The binder covers a mostly helical surface of a YbaB/EbfC family DNA-binding protein, where an exposed tryptophan and leucine lie among small, polar and charged side chains. All effects on binding described here, like the structures behind them, are computed and have not been measured.

Target sequence: MSHPAPYPVRLADEITRQLGQLSDHLSQLPPPQAAQVIARVLDPDNGVLGGVTHLVITGSHFAKSEAERGALPAEVWLAMGRAANELHDISLDLDEHQDLLQHLGTRPATSAAKPPAPAPLVVRRRR

Starting binder: SLQEEYERAKAAYDKDIANVEGQIAEVDALLDKDPGNKKLLFEHAELLDELIVLKIQKDKTMKSLEKKMKAEAEAAQ

The binder's second helix makes nearly the whole interface. It runs from the target's Ala74, Trp77 and Leu78, past Arg82, Asn85 and His88, to a loop bearing Asp45. From the first helix, binder Asp28 reaches target Arg82. Each candidate is made from, and compared with, the template, meaning the best design so far.

With A45F, the candidate is predicted to bind worse. Binder Ala45, in the second helix, rests against target Trp77 and Leu78. Phenylalanine keeps Trp77 but leaves Leu78 for the target's Ser60, His61 and Lys64, and neighboring contacts shift. The ring probably needs more room than this close approach allows.

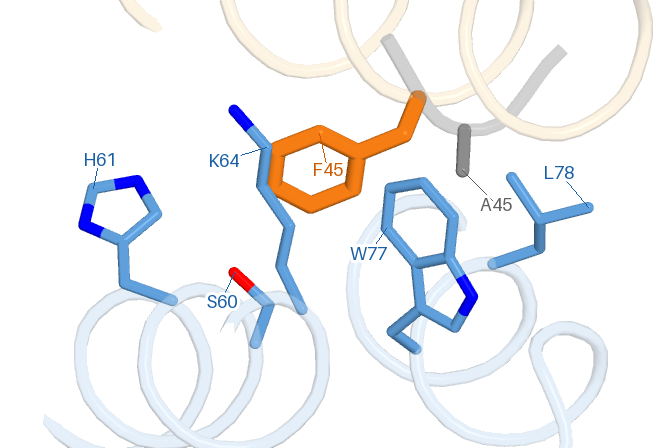
A45F beside target Ser60, His61, Lys64, Trp77 and Leu78, with the old side chain in gray, the new one in orange and target residues in blue. Each close-up shows one of several predicted models, with close polar atoms joined by dashes; the description keeps to bonds found in a majority of the models.

F42W and L48Q together raise predicted affinity. Binder Trp42 covers the same target patch as phenylalanine did: Ala67, Glu68, Ala74 and Trp77. Binder Gln48 gives up leucine's contact with target Leu78, stays against Gly81 and Arg82, and adds a hydrogen bond to Asn85. An amide plausibly suits this partly polar spot, though this candidate alone cannot divide the credit. Both changes enter the template.

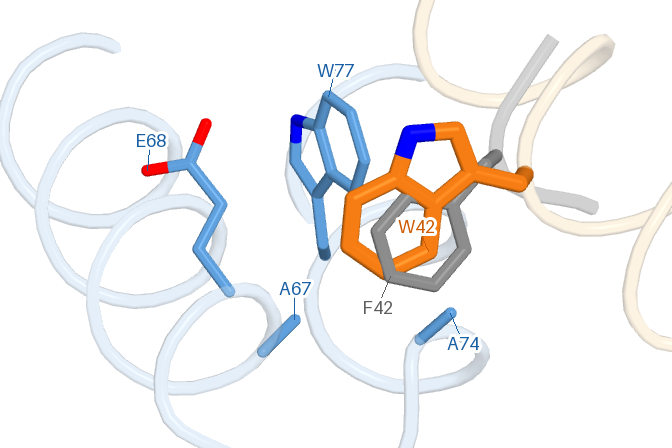
F42W with target Ala67, Glu68, Ala74 and Trp77.

K55Q is computed to be unfavorable. Binder Lys55 lies along target His88, hydrogen-bonds to Asn85 and forms a salt bridge with Asp89. The shorter, neutral glutamine retains only the His88 contact, which suggests that lysine's reach and charge matter here.

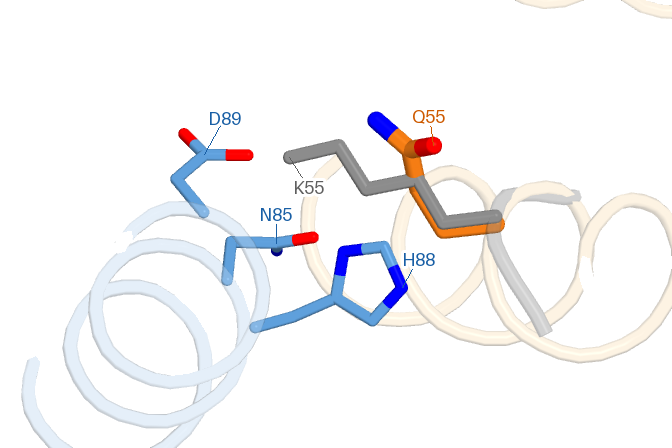
K55Q with target Asn85, His88 and Asp89.

Predicted affinity falls sharply with Q48K. Lysine still lies against target Gly81 and Arg82, but glutamine's side-chain hydrogen bond to Asn85 disappears, as does a backbone hydrogen bond between binder Ile52 and that same asparagine. Placing a positive charge beside target Arg82 probably adds to the cost.

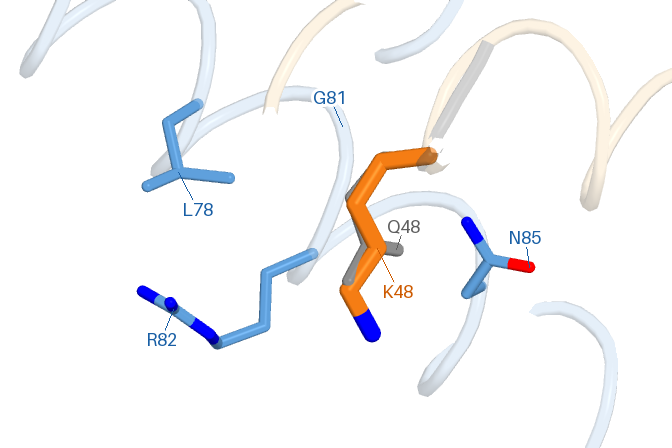
Q48K with target Leu78, Gly81, Arg82 and Asn85.

D28E leaves predicted affinity about the same. In this template, binder Asp28 only grazes target Arg82, and the longer glutamate finds no lasting partner. There seems to be little to lose in this exchange of acids, and the template keeps aspartate.

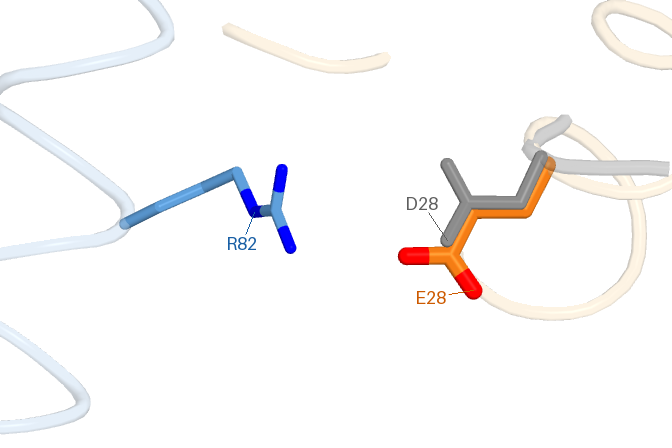
D28E with target Arg82.

The candidate carrying D59P and K63Q is predicted to bind worse. Binder Asp59 only brushes target His88 and Leu92, while binder Lys63 forms a salt bridge with target Asp45. Neither replacement holds a contact. The lost charge pair could be responsible, as could proline's tendency to disrupt a helix, and the two cannot be separated here.

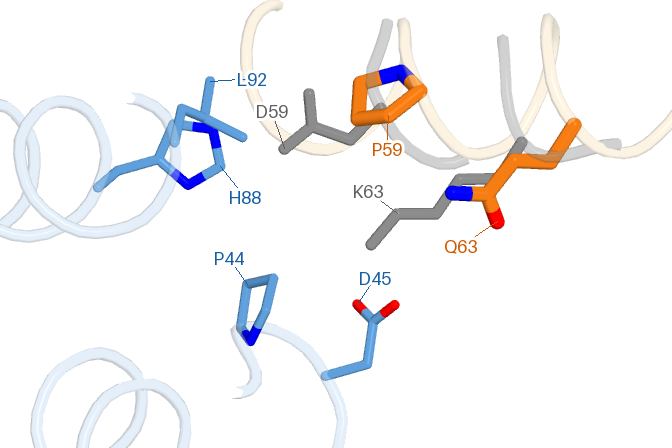
D59P and K63Q with target Pro44, Asp45, His88 and Leu92.

A45R is computed to be strongly unfavorable. Where alanine sits neatly against target Trp77 and Leu78, the arginine candidate cannot be placed reliably, so its contacts are unknown. Taken with the phenylalanine result, this suggests that binder position 45 has little space for a large side chain.

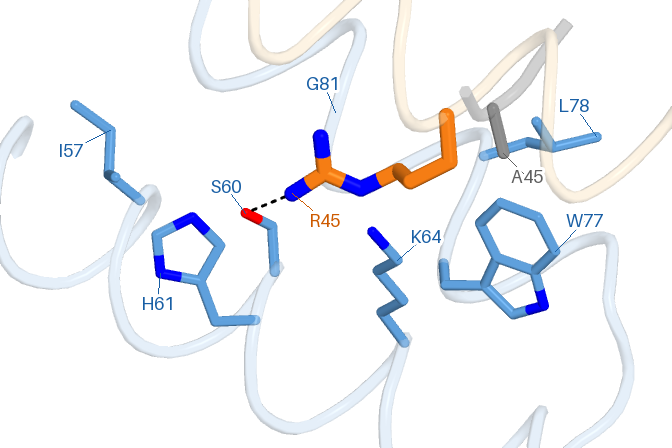
A45R with target residues including Ser60, Lys64, Trp77 and Leu78.

With H44A, predicted affinity rises. Both histidine and alanine touch target Leu78, and the only other difference is a lost hydrogen bond between binder Asp49 and target Ser60. The contacts do not explain the gain, although alanine's preference for helices may contribute. Ala44 joins the template.

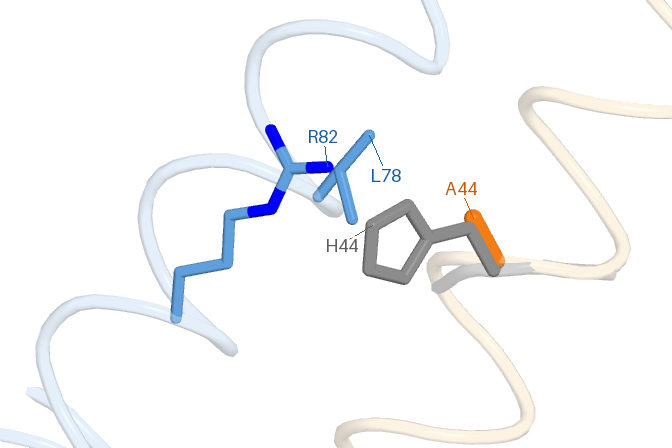
H44A with target Leu78 and Arg82.

Combining Q48G with I52M lowers predicted affinity. Glycine keeps a backbone hydrogen bond to target Asn85 but has no side chain to meet Gly81, Arg82 or Asn85. Methionine touches the same target residues as binder Ile52 (Ile57, Ala84, Asn85 and His88), yet loses that position's backbone bond to Asn85. Glycine may also loosen the helix, but either change could account for the result.

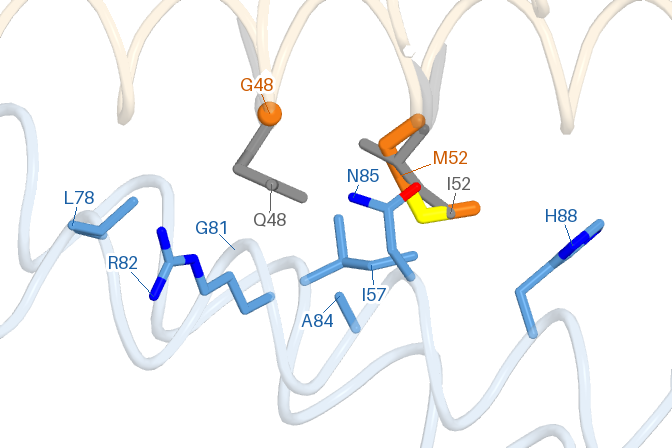
Q48G and I52M with target Ile57, Gly81, Arg82, Ala84, Asn85 and His88.

W42F, a return to the starting residue, is computed to be roughly neutral. Either ring covers target Ala67, Glu68, Ala74 and Trp77, and binder Asp49 regains its bond to target Ser60 without evident benefit. By inference, the earlier gain from F42W and L48Q owes more to the glutamine. Trp42 stays in the template.

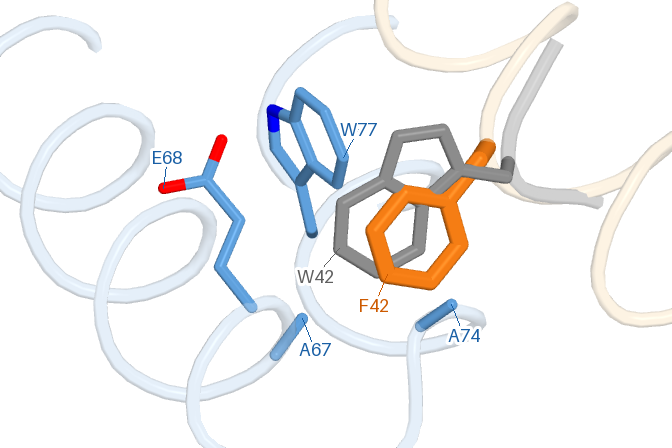
W42F with target Ala67, Glu68, Ala74 and Trp77.

The Q48S candidate is predicted to bind worse. Serine preserves the hydrogen bonds to target Asn85 and adds others to the backbone of Gly81 and Arg82, but no longer packs against Arg82. Hydrogen bonding alone therefore seems insufficient, and glutamine's length probably counts too.

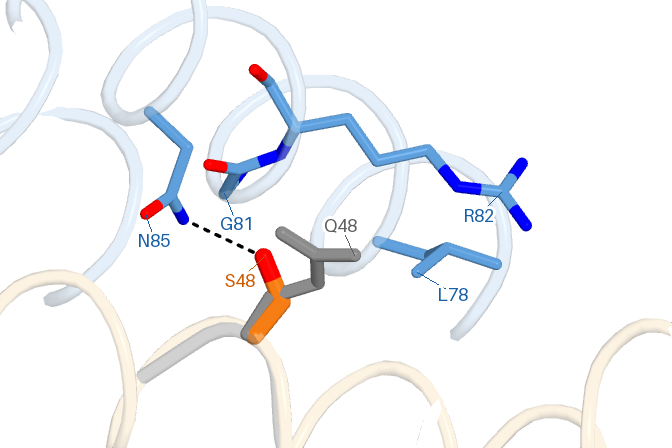
Q48S with target Leu78, Gly81, Arg82 and Asn85.

Predicted affinity falls when W42E is paired with I52S. Of the target patch under binder Trp42, glutamate touches only Trp77. Serine keeps a backbone bond to target Asn85 but loses all of isoleucine's packing, and binder Lys55 loses its own bond to that asparagine. Reduced nonpolar coverage is the likely cause, with each site's share unresolved.

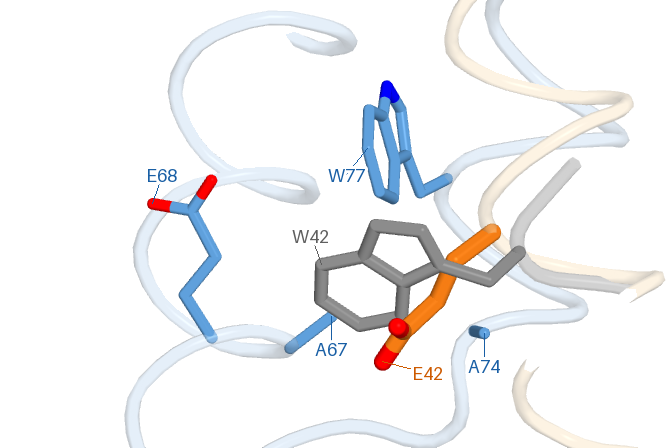
W42E with target Ala67, Glu68, Ala74 and Trp77.

E46M with Q48E makes no appreciable difference to predicted affinity. Binder position 46 leans on target Trp77 as either residue. Binder Glu48 keeps glutamine's contacts and adds salt bridges to target Arg82 and Arg127. The cost of taking a charge out of water may offset those bridges, or the two changes may cancel. Neither is carried forward.

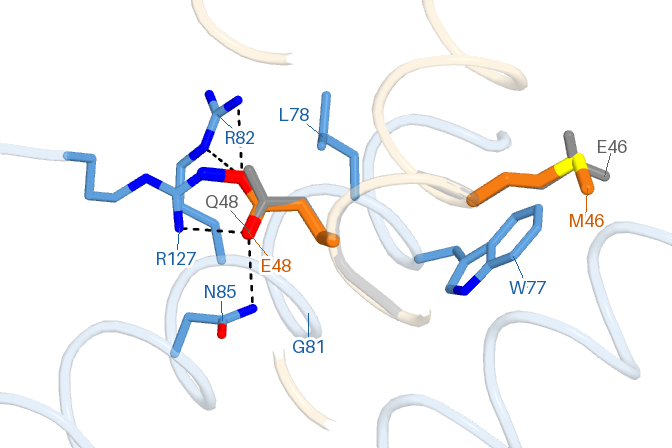
E46M and Q48E with target Trp77, Gly81, Arg82, Asn85 and Arg127.

The pair A44H and Q48M is computed to be unfavorable. Histidine touches target Leu78 just as alanine does, but it undoes an earlier favorable change. Methionine follows glutamine along target Gly81 and Arg82 without making its side-chain hydrogen bond to Asn85. Both changes may contribute.

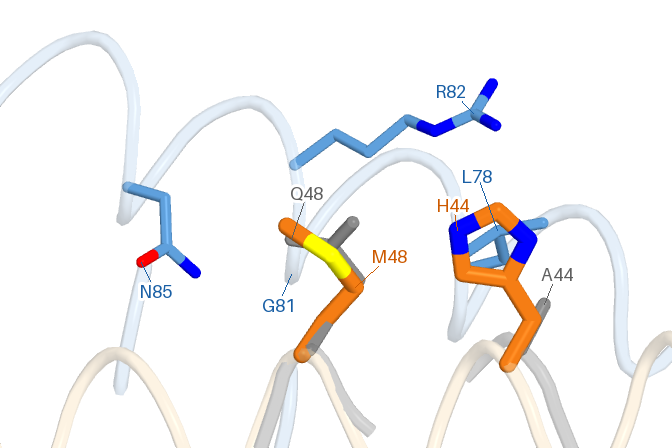
A44H and Q48M with target Leu78, Gly81, Arg82 and Asn85.

With D59M, the candidate is predicted to bind better. Binder Asp59 offers just a hydrogen bond to target His88 in this template, whereas methionine nestles among the target's Pro44, Asp45, His88 and Leu92. Nearby, binder Lys60 takes over the salt bridge to target Asp45, and binder Lys63 moves to target Asp95. Binder Asp49 also recovers its bond to target Ser60. A flexible nonpolar chain probably fills this site better, while removing a negative charge near the acidic loop residue. Met59 enters the template.

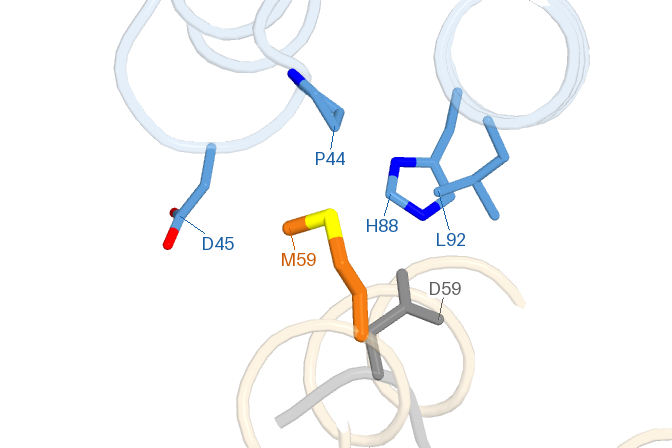
D59M with target Pro44, Asp45, His88 and Leu92.

E21D and D28L, both in the binder's first helix, together lower predicted affinity. Position 21 has no persistent contact with the target as either acid. Binder Asp28 forms a salt bridge with target Arg82 in this template, and leucine puts nothing in its place. That loss is the likelier explanation, though aspartate at position 21 could also weaken the helix.

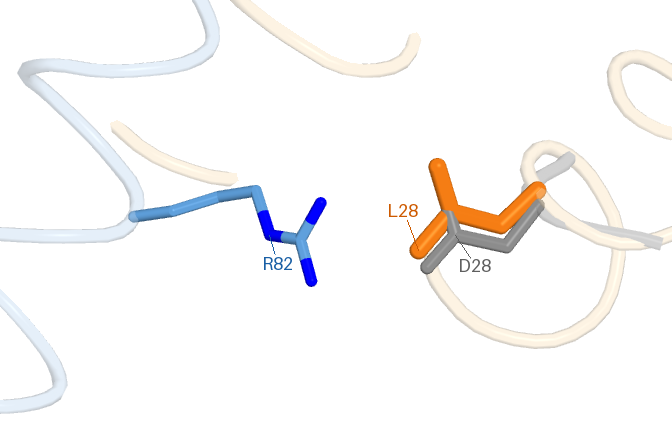
D28L with target Arg82.

The best design overall carries F42W, H44A, L48Q and D59M. It is predicted to bind far better than the starting binder, and its interface is modelled with confidence.

Final binder: SLQEEYERAKAAYDKDIANVEGQIAEVDALLDKDPGNKKLLWEAAELQDELIVLKIQKMKTMKSLEKKMKAEAEAAQ

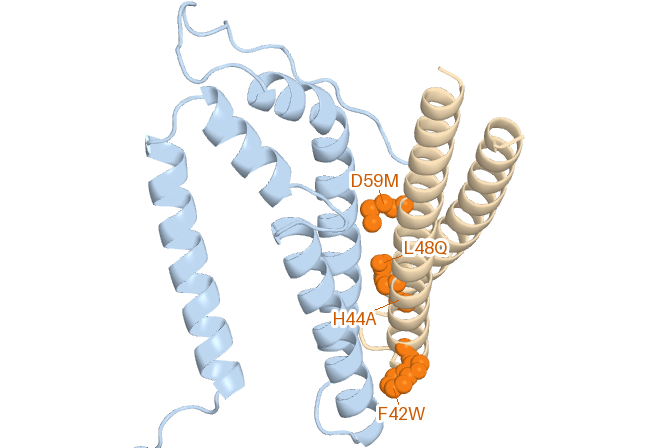
The whole final complex, with the target in pale blue, the binder in pale orange and the side chains that differ from the start as orange spheres.

Against this target, the predictions favor a binder helix with nonpolar contacts toward both ends and well-matched polar groups between them. Binder position 42 suits an aromatic ring, either phenylalanine or tryptophan, over target Ala67, Ala74 and Trp77. Alanine is preferred at binder positions 44 and 45, next to target Leu78. Position 48 does best with a side chain that both lies along target Arg82 and hydrogen-bonds to Asn85, which means glutamine or possibly glutamate.

Farther along, the favored binder has Lys55 paired with target Asp89, and Met59 between the target's loop and Leu92. Binder Ile52, against target Ile57, Ala84 and His88, and an acid at binder position 28, near target Arg82, also look worth keeping, though the evidence for both rests on paired changes. The predictions argue most strongly against arginine at binder position 45 and lysine at 48. They also disfavor a bulky ring at 45, a short side chain at 48 and loss of the charge at 55, and, less certainly, proline at 59 or polar replacements at 42 and 52.